Minibinder mutations against a DUF1330 domain-containing protein

Target, a DUF1330 domain-containing protein: MTGLNVESDPLAKLVTRAGDGAIIVVNLVRLQPGKEEAHQSYLDAVGPILARHGGLPSYAGESLGTLIGEEHWDRVAITHYPSTQALHNFVTDPEFVALAPLRHDALEAGVVHVFRAP

Starting minibinder: DSPADARLSPGERRALARRLIDRIVELRREAYRLAGLPVPSEREARRFTRRLSLSHLKDIRNWYRIAVPILRQGGDPDTFDKAAKEYLDALA

All structures and outcomes here are computed, and none is confirmed by experiment.

1. Honestly, the D59→E mutant looks like a large setback for predicted binding. In the starting design, D59 on binder helix 4 rests against target P82 and hydrogen-bonds to target S83, both in a loop. With glutamate, the binder has no reliable placement. The charge is the same, so the extra methylene probably spoils a close fit. The starting design remains the baseline.

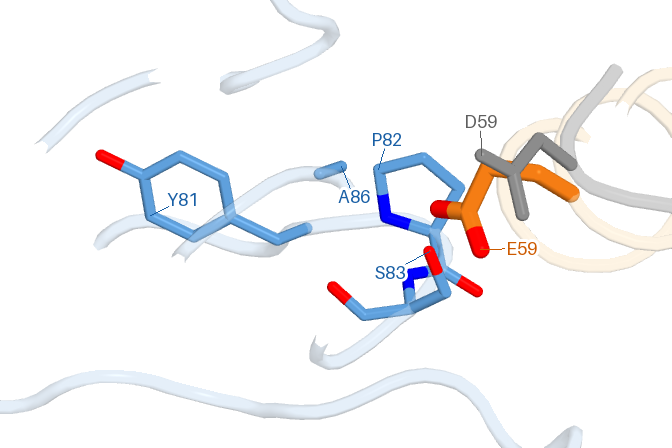
D59→E laid onto the earlier pose, with the old side chain in gray, the new one in orange and target Y81, P82, S83 and A86 in blue. Here and below, any dashes link polar atoms that lie close in one sampled model; a bond that most other predictions lack is treated as absent in the text.

2. Binding-wise, the A67→W variant is predicted to be impaired. A67 on binder helix 4 only grazes L56 on a target strand. Tryptophan makes fuller contact with that leucine, but neighboring binder I66 loses target A22, suggesting that the bulky ring shifts the helix. A67 stays.

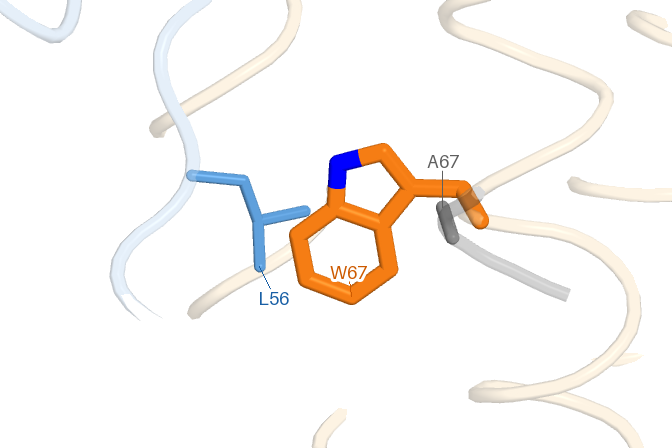
A67→W beside target L56.

3. Predicted binding to the target after N62→D: sharply reduced. N62 on binder helix 4 hydrogen-bonds to the target backbone at D20 and P82 and lies against A22 and P82. The aspartate variant finds no convincing way to dock. It likely misses the amide's hydrogen-bond donor, and its new negative charge may also repel target D20. The mutation is dropped.

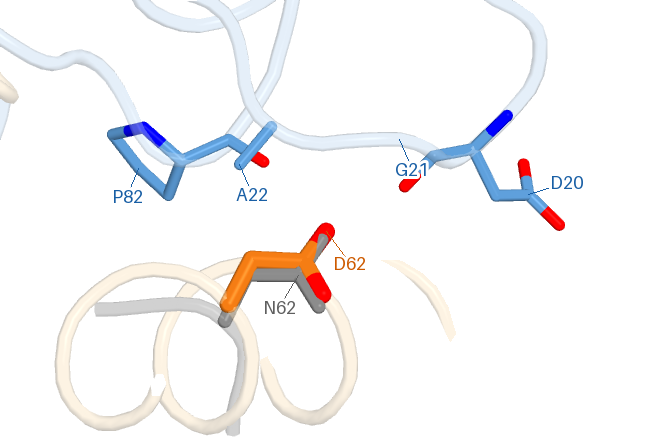
N62→D laid onto the earlier pose, with target D20, G21, A22 and P82.

4. The E86→Y mutant honestly looks like a wash in the prediction. E86 on binder helix 5 touches target A51, while tyrosine spreads across target P48, A51 and R52. The wider contact brings no evident benefit, so E86 stays.

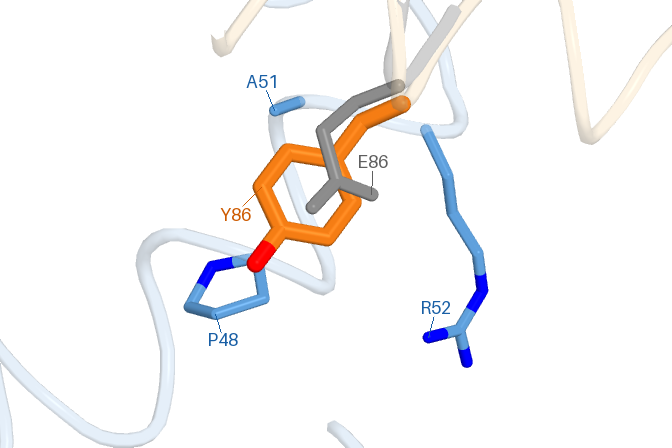
E86→Y with target P48, A51 and R52.

5. In terms of modelled binding, the K82→F variant is improved. K82 on binder helix 5 has no consistent partner, whereas phenylalanine settles against target P48 and A51. Binder I70 also gains contact with target H80. Covering these small nonpolar residues with a ring plausibly suits them better than a flexible, charged lysine does. K82→F enters the baseline.

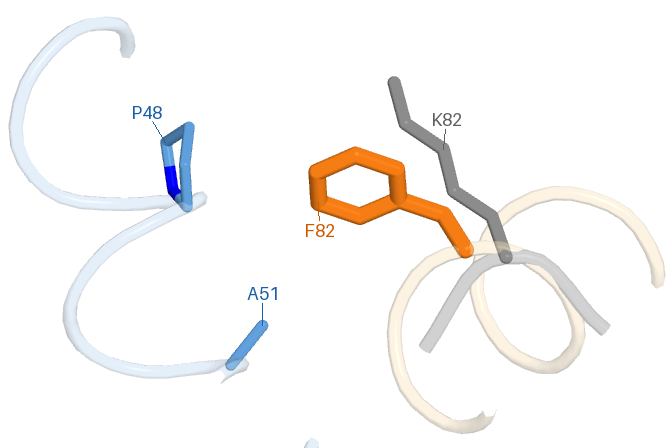
K82→F with target P48 and A51.

6. Expected binding after I66→E: greatly reduced. I66 on binder helix 4 sits against target A22 and H80, and with glutamate no dependable complex emerges. The likely cost is burying a carboxylate where a neutral side chain fits. I66 is retained.

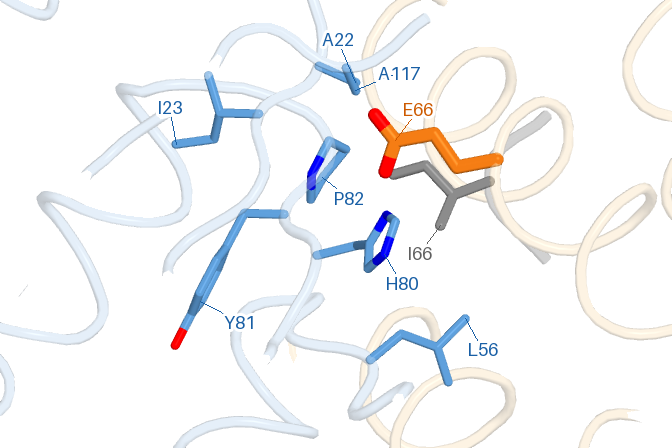
I66→E laid onto the earlier pose, among target residues including A22, L56, H80 and P82.

7. Honestly, the W63→I mutant looks like a step backward in predicted binding. W63 on binder helix 4 covers target G54, L56 and P82 and hydrogen-bonds to the G54 backbone. Isoleucine still touches G54 and P82 but loses both L56 and the hydrogen bond. Elsewhere, binder K58 gains packing with target D20, binder N62 with target A22, and binder D5 approaches the like-charged D20. The smaller side chain seems to leave the patch underfilled, and the baseline is unchanged.

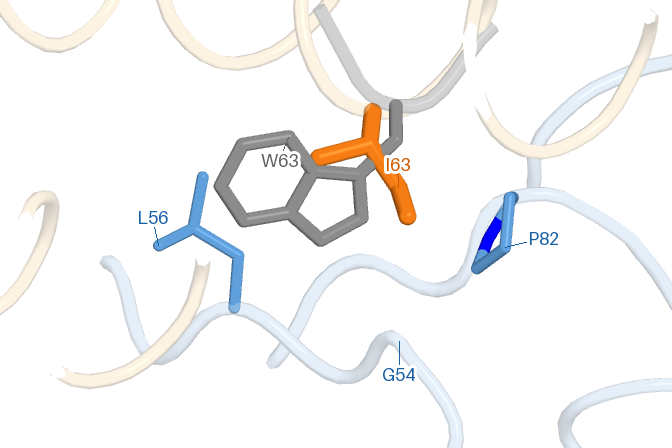
W63→I with target G54, L56 and P82.

8. Binding-wise, the D59→I variant is computed to be impaired. Isoleucine lies against target P82 and S83 but cannot form aspartate's hydrogen bond to S83, which may explain the decline. Binder I66 also loses target A22, and binder E86 loses target R52. D59 stays.

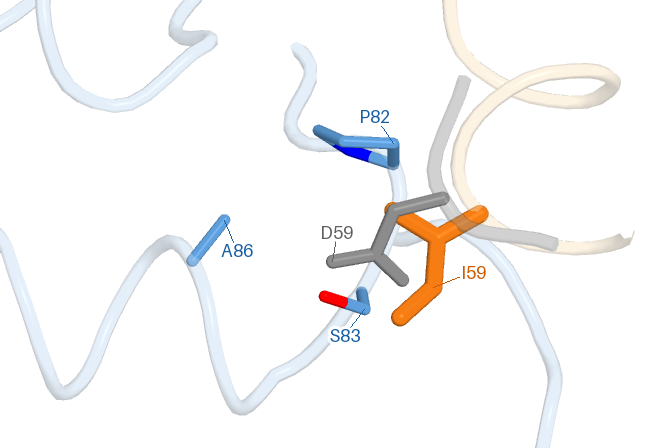
D59→I with target P82, S83 and A86.

9. Predicted binding to the target after P69→Y: improved. P69 on binder helix 4 makes no lasting contact, and tyrosine only brushes target H80, too lightly to explain the gain. Removing a proline, which lacks the backbone NH that a helix uses for hydrogen bonding, may steady this part of the binder. P69→Y joins K82→F in the baseline.

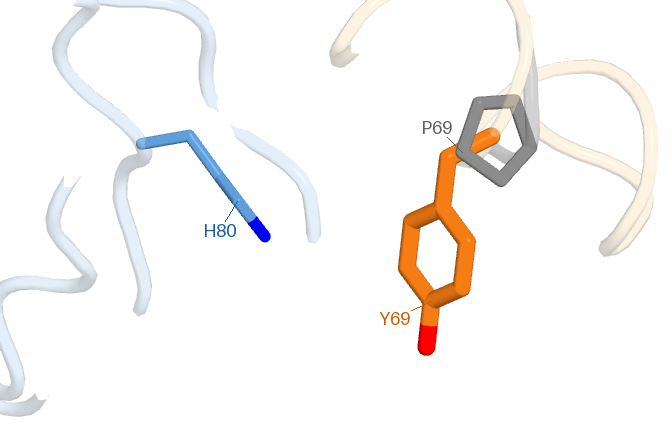
P69→Y beside target H80.

10. The W63→F mutant honestly looks like an improvement in the prediction. Phenylalanine gives up the hydrogen bond to the target G54 backbone yet still covers G54, L56 and P82. Around it, binder S55 gains a hydrogen bond to target D20, binder D59 closes against target S83, and binder T79 meets target P57. Meanwhile, binder F82 leaves target P48, and binder E86 leaves target A51 and R52. The smaller ring may let the binder settle into a better position, and the G54 hydrogen bond appears dispensable. W63→F is carried forward.

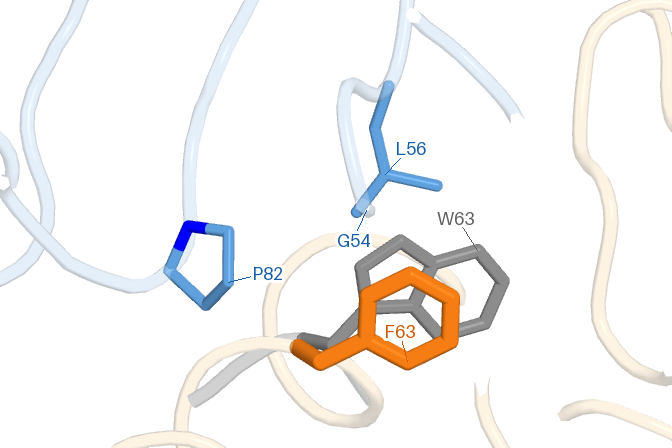
W63→F with target G54, L56 and P82.

11. As for modelled binding, the F63→L variant is severely impaired. Of phenylalanine's three target partners, leucine keeps G54 and loses L56 and P82. The hydrogen bond from binder S55 to target D20 goes too, as does the packing of binder D59 against target S83. New contacts from binder I66 to target A22, and from binder Y69 to target H80 and P118, do not compensate. Together with step 7, this suggests that the patch needs the breadth of an aromatic ring. F63 stays.

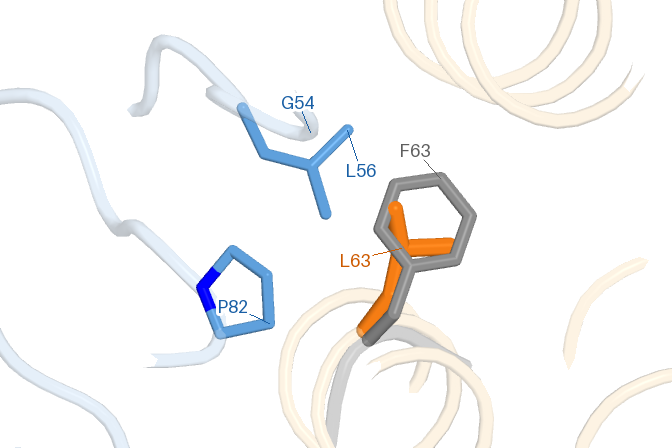
F63→L with target G54, L56 and P82.

12. Computed binding after I66→Y: much reduced. In the current baseline, I66 nestles against target L56 and H80. The tyrosine variant cannot be placed with any certainty, probably because its ring is too large for the space between the binder helix and these strands. The mutation is set aside.

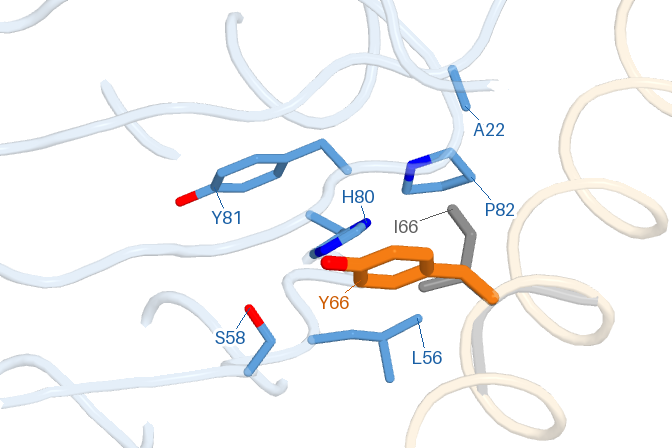
I66→Y laid onto the earlier pose, among target residues including L56, S58 and H80.

13. Honestly, the D59→Q mutant looks like a setback for predicted binding. Glutamine still touches target S83 but loses the hydrogen bond to it and the contact with P82. Polarity alone seems insufficient when the side chain is longer and uncharged. The baseline keeps D59.

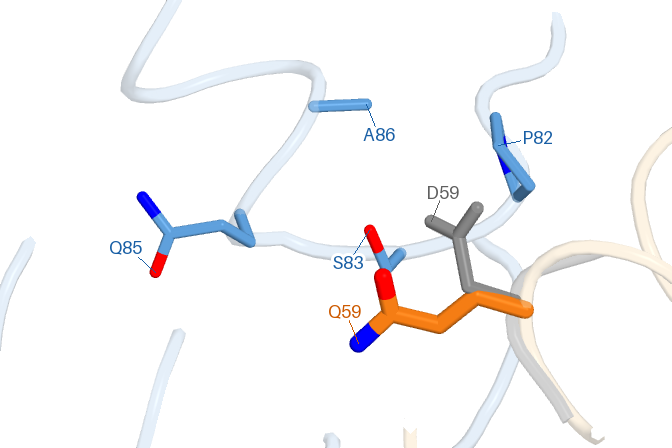
D59→Q with target P82, S83, Q85 and A86.

14. Binding-wise, the I66→V variant is predicted to be essentially unchanged. Valine reaches target L56 and H80 just as isoleucine does, so the extra carbon appears to add little. I66 remains.

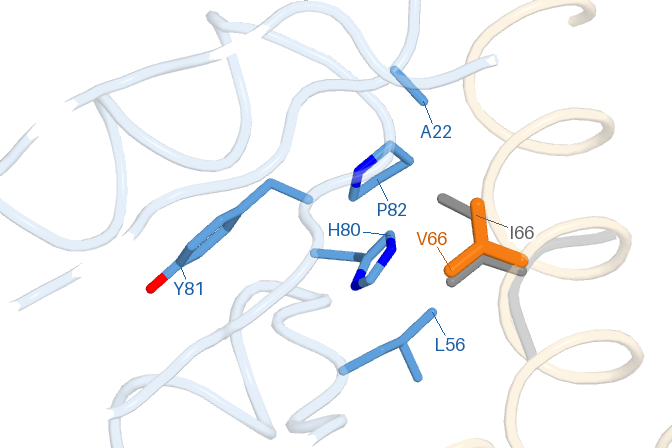
I66→V with target A22, L56, H80, Y81 and P82.

15. Expected binding to the target after K58→R: about the same. K58 on binder helix 4 leans against target D20 and forms a salt bridge with it, and arginine does both as well. Either positive side chain seems to serve this acidic loop residue. K58 is kept.

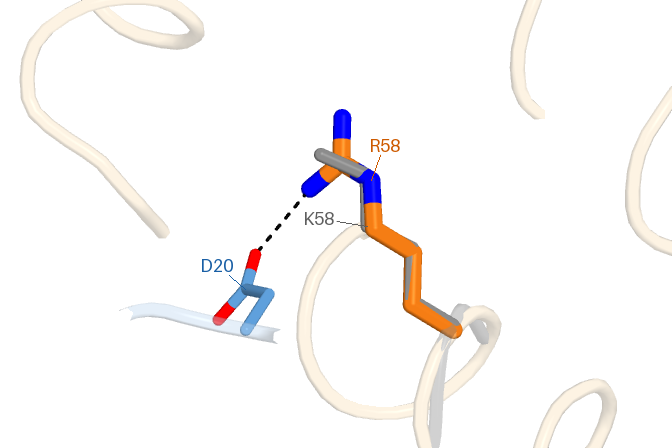
K58→R beside target D20.

16. The I66→T mutant honestly looks like a wash for modelled binding. Threonine preserves the contacts with target L56 and H80, although binder R65 loses its hydrogen bond to the target P118 backbone. Isoleucine, valine and threonine are all compact, uncharged and β-branched, so those traits may matter more here than strict hydrophobicity. The baseline holds.

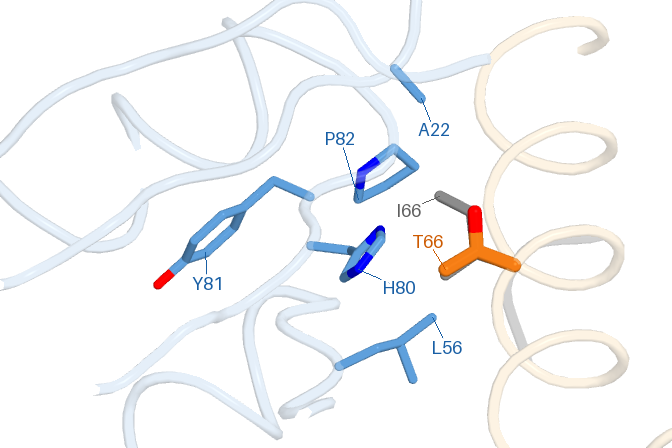
I66→T with target A22, L56, H80, Y81 and P82.

17. In terms of predicted binding, the R65→P variant is badly impaired. R65 on binder helix 4 hydrogen-bonds to the backbone of target P118, and the proline variant has no credible bound arrangement. Step 16 loses the same bond at little cost, so disruption of the helix by proline is the likelier cause. R65 stays.

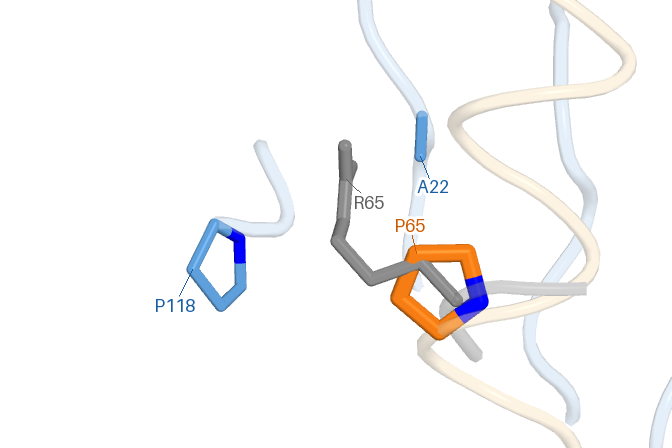
R65→P laid onto the earlier pose, with target A22 and P118.

18. Computed binding after D59→L: strongly reduced. Aspartate fits against target P82 and S83 and hydrogen-bonds to the serine, whereas leucine leaves the binder without a well-defined position. Its inability to make that bond probably contributes, but the contacts do not explain why it fares worse than isoleucine does on an earlier baseline. D59 is retained.

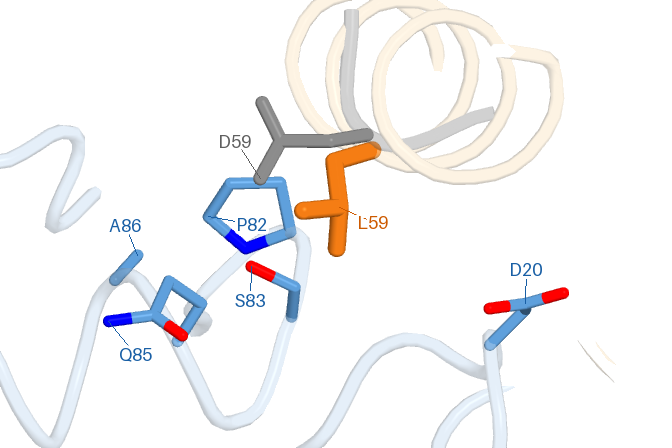
D59→L laid onto the earlier pose, with target D20, P82, S83, Q85 and A86.

The best design is the baseline from step 10, carrying W63→F, P69→Y and K82→F. It is predicted to bind far better than the starting design, with a confidently modelled interface.

Final minibinder: DSPADARLSPGERRALARRLIDRIVELRREAYRLAGLPVPSEREARRFTRRLSLSHLKDIRNFYRIAVYILRQGGDPDTFDFAAKEYLDALA

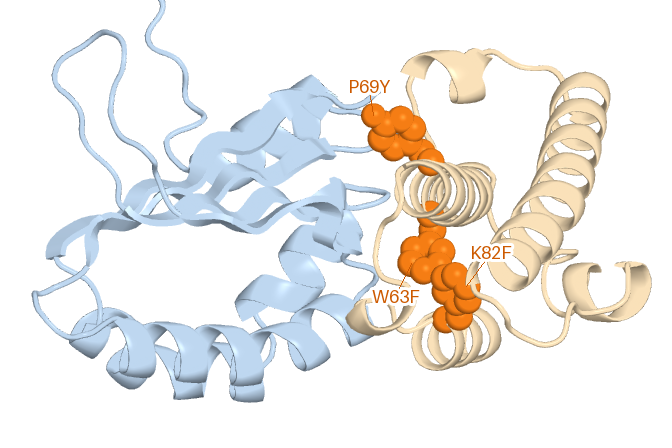
The whole final complex, with the target in pale blue, the binder in pale orange and the side chains that differ from the start as orange spheres.

The predictions favor a binder whose helix 4 lies across target L56, H80 and P82, with polar anchors on the neighboring loops. Those anchors are aspartate at binder position 59 for target S83, asparagine at 62 for the target backbone at D20 and P82, and lysine or arginine at 58 for the D20 side chain, supported by a hydrogen bond from binder S55. Position 63 does best with an aromatic ring spanning target G54, L56 and P82, with phenylalanine ahead of tryptophan. Position 66 suits isoleucine, valine or threonine. Binder A67, I70, T79 and F80 extend the packing along the target strand at L56 to S58, while binder D81 and A84 meet the target helix around R52.

Tyrosine at 69 and phenylalanine at 82 are also favored, although neither holds a steady target contact in the final complex. The predictions disfavor proline at 65 or 69, longer or nonpolar side chains at 59, negative charge at 62 or 66, isoleucine or leucine at 63, and bulky rings at 66 or 67.